# A nanobody interface with a Bacillaceae WYL domain-containing protein

Target sequence: MVKQLEKARKEKRPIEIIYVKKDNAVSQRTILVYGVTDTYIKAYCLKKKQPRIFKLDSILAASFVKKTYPLYA

Starting nanobody, numbered sequentially along the chain: QVQLVESGGGLVQAGGSLRLSCAASGRIDDNFIMGWFRQAPGKEREFVAAILRFDGKTYYADSVKGRFTISRDNAKNTVYLQMNSLKPEDTAVYYCAAAEIDDTNPYSERWYDYWGQGTQVTVSS

Predicted starting complex, target first:
């Protein structure tokens, strides 16, 4: 997962994440990553145009937005 | 529960310096952000600076960059705000704030859960 987030940061590509908040609420976010550390990521929420800090350990999944990929299997 | 106690406020002449302290007690761990907001009379409370406990990453309002420095001493659960080159427009009640990081906007007071009582800073001309 960290490698995907760093690739998204380097390529300036939107990435979708599944995030679990401390109250166990689960949500999907489309974000632009601009910082990755061992503990957290710094991102922009594209929909709300707000900076956000996410705990890395609370990210369940990450996947690139498919419209930005070439053809897949 | 987290409790925050500010100290170090006072009266200072323009161009002078003050150092604010915020001592935290209760359950504070490495995934917390701590910072400072200020409120001048008749104005909304505004962000000043914040620091992450884990790695010391800092955030500043544009109006204080280069003049104010936030720092931390994790052994004492304390953050400091060194305020240099003070101006009359820096006059405000300064509030310490803290939150556990969890989908956090570091610049917005809505994401901070714990607040101190405030300390008055007055900068005279």
């Amino acid at each position: 997962m960290v490698k995907q987030l760093e690739k998204a940061r380097k390529e300036k590509r939107p990435i979708e994440i599944i995030y679990v908040k401390k109250d166990n609420a689960v949500s999907q976010r489309t974000i632009l990553v601009y910082g990755v550390t061992d503990t957290y990521i710094k991102a922009y929420c594209l929909k709300k145009k707000q900076p956000r800090i996410f705990k890395l350990d609370s990210i369940l999944a990450a996947s690139f937005v498919k419209k930005t990929y070439p053809l897949y299997a | 529960q987290v409790q925050l106690v500010e100290s170090g406020g006072g009266l200072v002449q323009a161009g002078g310096s003050l150092r604010l302290s915020c001592a935290a007690s209760g359950r504070i761990d490495d995934n917390f952000i701590m910072g400072w907001f200020r409120q001048a009379p008749g104005k909304e409370r505004e962000f000043v600076a914040a620091i992450l406990r884990f790695d010391g990453k800092t955030y500043y309002a544009d109006s204080v960059k280069g003049r104010f420095t936030i720092s931390r001493d994790n052994a004492k659960n304390t953050v400091y705000l060194q305020m240099n080159s003070l101006k009359p427009e820096d006059t405000a009640v300064y509030y310490c704030a803290a939150a556990e990081i969890d989908d956090t906007n570091p610049y917005s007071e809505r994401w901070y859960d714990y607040w101190g009582q405030g300390t008055q800073v007055t900068v005279s001309s």

All structures and effects on binding described here are computed predictions, plausible but unmeasured.

## The CDR2 and CDR3 contact surface

The first variant changes L to I at position 52, K to E at 57, T to V at 104 and W to D at 111, and is predicted to bind far better than the start. In CDR2, I52 keeps the leucine's contacts, while E57 forms a salt bridge with target K42, which the lysine only grazed. In CDR3, V104 adds packing to its backbone hydrogen bond with target I53, and D111 replaces packing against target R52 with a salt bridge. Charge complementarity probably helps, although no substitution is isolated. This variant becomes the reference, the design on which further changes are made.

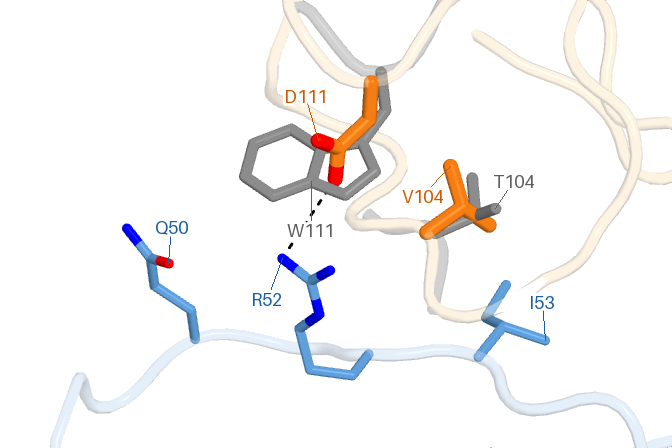
T to V at 104 and W to D at 111 near target Q50, R52 and I53, with old side chains gray, new ones orange and target residues blue. Only one of the repeated predictions is pictured each time, with dashes for its possible hydrogen bonds; the text goes by what most predictions agree on, which may be fewer bonds.

With D to N at position 55 and V to I at 104, predicted affinity falls. N55 loses the aspartate's hydrogen bond to target Y40 and salt bridge to K42, while I104 keeps only the backbone bond to target I53. Either loss could matter.

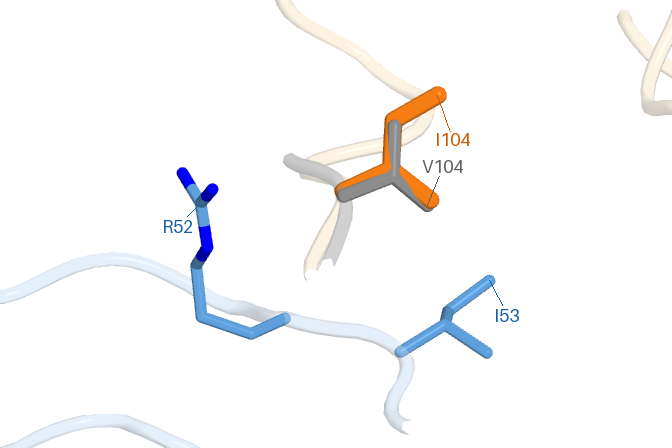
V to I at 104 beside target R52 and I53.

Combining D to I at position 55 with I to M at 101 lowers predicted affinity sharply. In the reference, D55 bonds to target Y40 and K42, and I101 rests against target Y40 and I53. The variant cannot be placed reliably, so its contacts offer no explanation.

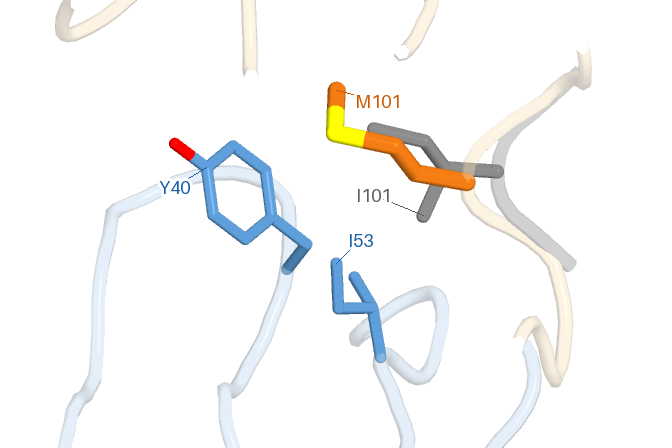
I to M at 101 with target Y40 and I53.

## The central CDR3 residues

A lone substitution, D to E at position 102, is predicted to bind far worse. Glutamate still lies against target Y19 and K21 and bonds to the K22 backbone, but loses the hydrogen bond to Y19. Since the charge is unchanged, the extra methylene probably spoils the geometry.

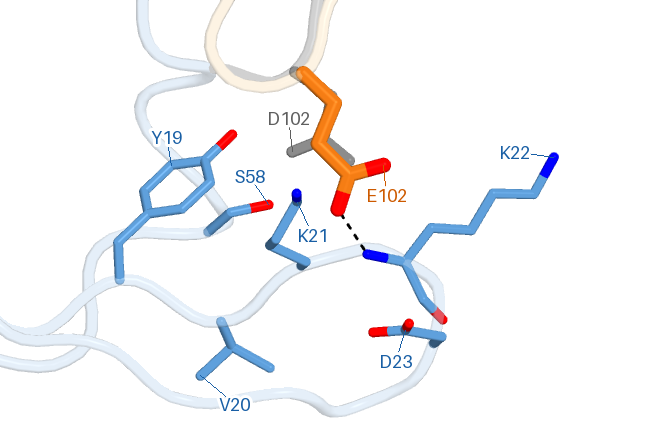
D to E at 102 near target Y19, K21 and K22.

Changing P to V at position 106 raises predicted affinity, and the substitution is carried forward. Proline touches target P51 and I53, whereas valine keeps only I53. Elsewhere, binder N31 gains contact with target K55, and binder D55 loses its salt bridge to target K42. Releasing the proline's backbone constraint may let the loop settle, but the contacts give no clear cause.

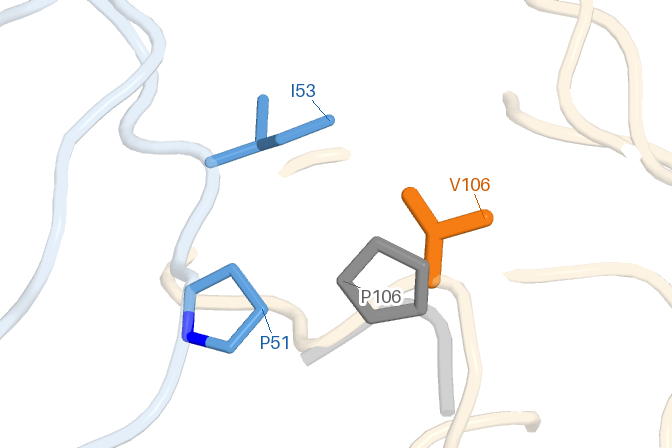
P to V at 106 beside target P51 and I53.

The variant with D to N at position 103 is predicted to bind worse. Asparagine preserves the backbone bonds to target R52 and I53, but trades the salt bridges with R29 and R52 for a hydrogen bond to R52. These arginines appear to favor a negative partner.

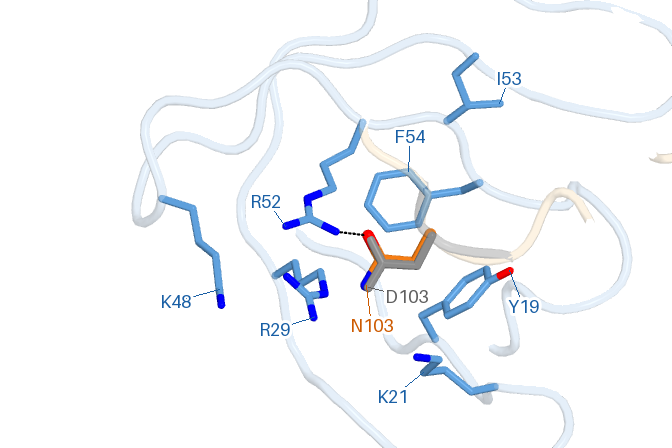
D to N at 103 near target R29, R52, I53 and F54.

## CDR1, CDR2 and the surface around target Y40

Predicted affinity drops steeply with I to W at position 33, I to L at 52, F to N at 54 and Y to D at 59. W33 remains marginal to the interface, and L52 still meets target Y40. N54 largely gives up the phenylalanine's packing against target T39, and D59 loses the tyrosine's faint contacts. These modest changes do not single out a cause.

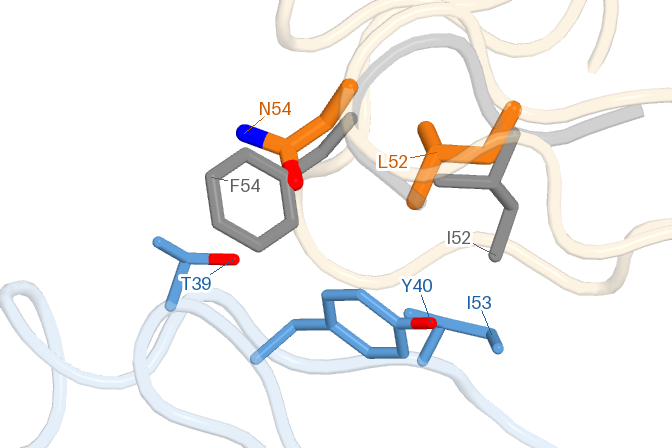
I to L at 52 and F to N at 54 near target T39, Y40 and I53.

A variant carrying N to F at position 31, I to L at 52, E to I at 100 and D to E at 111 is predicted to bind much worse. Residue 31 moves from target K55 to T39 and Y40, L52 adds contact with target I53, and E111 retains the bridge to target R52. I100 cannot maintain the salt bridge to target K22, a plausible but unisolated cost.

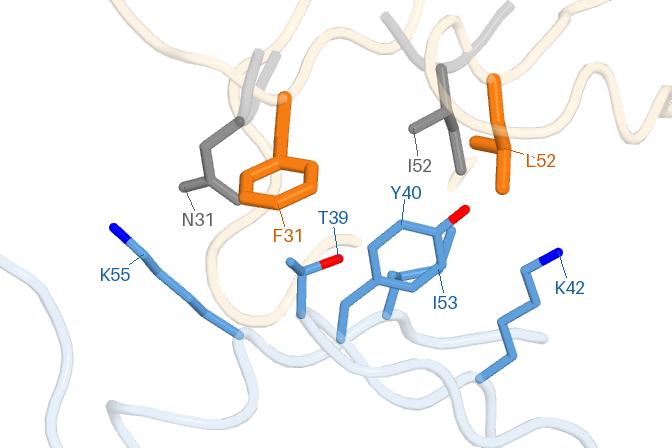
N to F at 31 and I to L at 52 near target T39, Y40, I53 and K55.

With M to V at position 34 and F to V at 54, predicted affinity rises, giving a new reference. Residue 54 shifts its packing from target T39 to Y40, whose ring may suit the compact valine. Residue 34 has no stable target contact in either form, but could contribute by changing how the loops are supported.

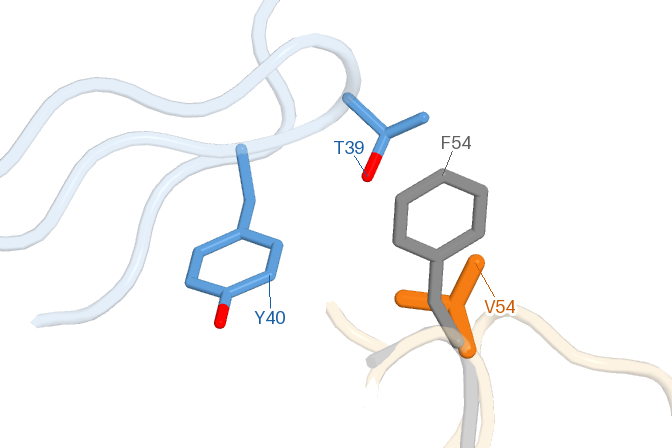
F to V at 54 beside target T39 and Y40.

Changing D to S at position 55 leaves predicted affinity about level, and the reference keeps aspartate. Serine preserves both the packing and the hydrogen bond with target Y40, to which binder E57 now also bonds. Hydrogen bonding therefore seems more important here than charge.

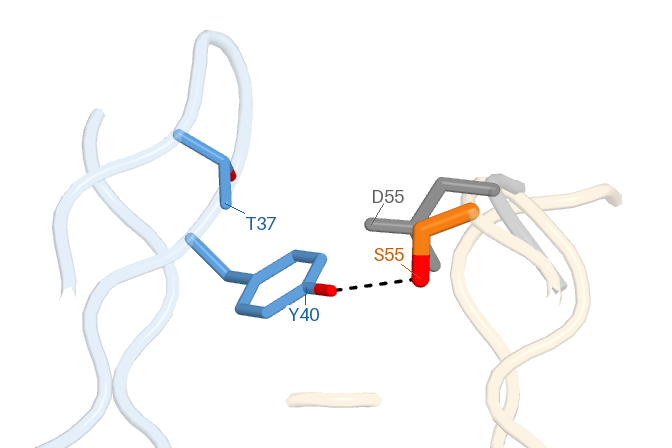
D to S at 55 beside target T37 and Y40.

## CDR3 and its flanking contacts

Pairing D to P at position 55 with D to E at 102 causes a large fall in predicted affinity. P55 touches target Y40 without a hydrogen bond, and E102 again loses the bond to target Y19. Because the glutamate was very costly alone, the proline's share is uncertain.

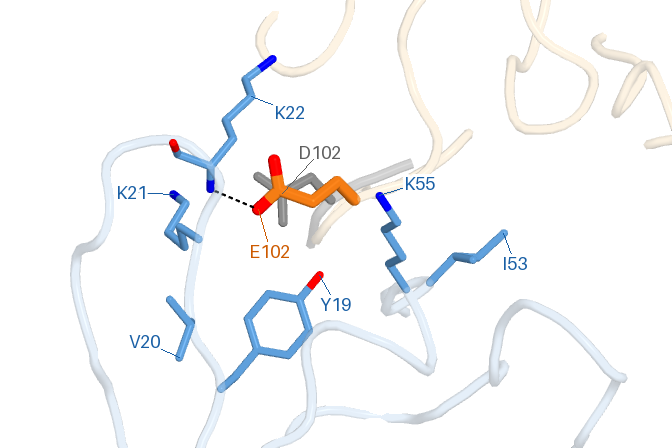
D to E at 102 with target Y19, K21 and K22.

The next variant changes I to L at position 52, Y to N at 59, D to S at 103 and D to E at 111, and is predicted to bind far worse. L52 adds contact with target I53, N59 has no stable contact, and E111 still pairs with target R52. S103 keeps the backbone bonds and hydrogen-bonds to target R29, but forms no salt bridges. This loss of charge probably contributes, as with asparagine.

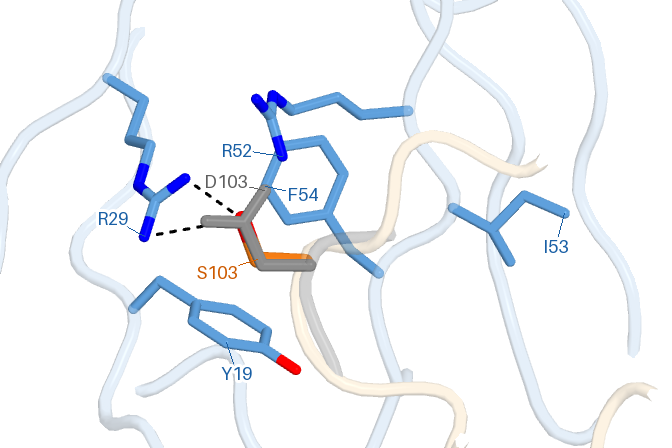
D to S at 103 near target Y19, R29 and R52.

Predicted affinity falls with D to L at position 30, N to D at 31, F to Y at 32 and V to P at 106. Residues 30 and 32 stay off the target, D31 gains a salt bridge to target K55, and P106 still meets target I53. These contacts do not explain the decline, though it agrees with the earlier preference for valine at 106.

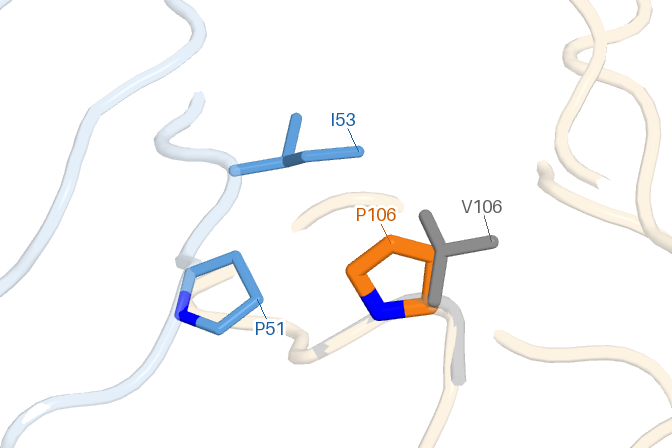
V to P at 106 beside target P51 and I53.

Together, N to Q at position 31, E to V at 57, I to E at 101 and D to L at 102 greatly weaken predicted binding. Q31 leaves target K55, V57 loses the bridge to target K42, and E101 gives up packing against target Y40 and K55. L102 abandons the hydrogen bonds to target Y19 and K22 and lies against I53, F54 and K55 instead. Its new packing apparently cannot offset the combined losses.

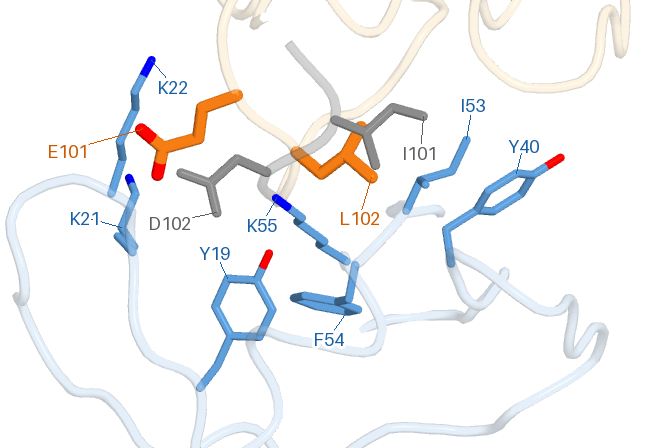
D to L at 102 and I to E at 101 near target Y19, K22, Y40 and K55.

A variant with I to V at position 33, Y to P at 59, D to F at 103 and V to I at 106 is predicted to bind much worse. Residues 33 and 59 lose only glancing contacts, and I106 stays on target I53. F103 keeps the backbone bonds and spreads across target R29, C45, K48, R52 and F54, but sacrifices the salt bridges. Proline at 59 might also disturb the binder's own strand.

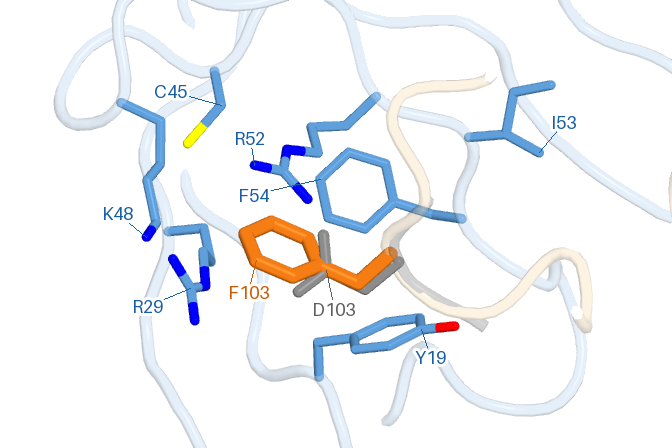
D to F at 103 among target R29, C45, K48, R52 and F54.

Changing D to L at position 103 and Y to R at 107 lowers predicted affinity. Leucine touches target R29 and R52 without balancing their charge, R107 loses the tyrosine's contact with target P51, and binder D111 no longer bridges to target R52. Nonpolar contact again seems a poor replacement for charge pairing, although both substitutions may contribute.

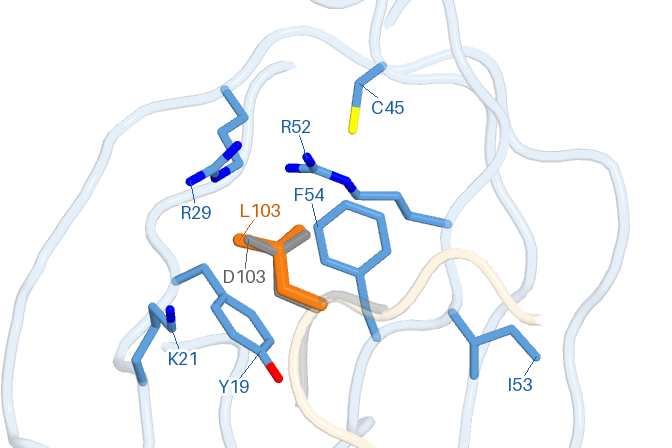
D to L at 103 near target K21, R29, R52 and F54.

With N to D at position 105 and Y to L at 107, predicted affinity falls sharply. N105 hydrogen-bonds to target Q50 and lies against P51 and R52, whereas aspartate only skims them. L107 loses the aromatic ring's packing against target P51. An added negative charge is evidently no guarantee of pairing, even near an arginine.

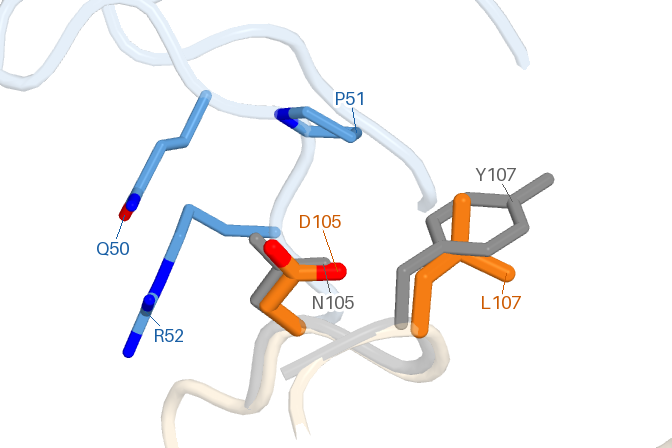
N to D at 105 and Y to L at 107 beside target Q50, P51 and R52.

## The interface as a whole

The best design overall is the reference established by the valines at 34 and 54. It also carries I52, E57, V104, V106 and D111, and is predicted to bind far better than the start, with a confidently modelled interface.

Final sequence: QVQLVESGGGLVQAGGSLRLSCAASGRIDDNFIVGWFRQAPGKEREFVAAIIRVDGETYYADSVKGRFTISRDNAKNTVYLQMNSLKPEDTAVYYCAAAEIDDVNVYSERDYDYWGQGTQVTVSS

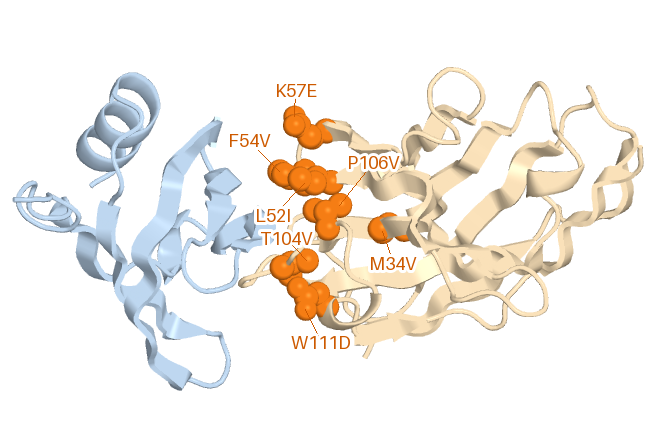
The final complex, with the target pale blue, the binder pale orange and side chains that differ from the start as orange spheres.

The predictions favor a CDR3 whose residues 103 and 104 pair with the backbone of target I53, surrounded by precisely placed acids. The clearest preferences, each tested alone, are aspartate at 102 for target Y19 and the K22 backbone, aspartate at 103 for target R29 and R52, and valine over proline at 106. Combined substitutions lend weaker support to binder E57, E100 and D111, opposite target K42, K22 and R52 respectively.

Around target Y40, the favored design offers aliphatic side chains at 52, 54 and 101 and a small hydrogen-bonding residue, aspartate or serine, at 55. It keeps N105 for target Q50 and aromatic Y107 for target P51. The predictions argue against lengthening the acid at 102, neutralizing 103, or exchanging these polar contacts for hydrophobic bulk.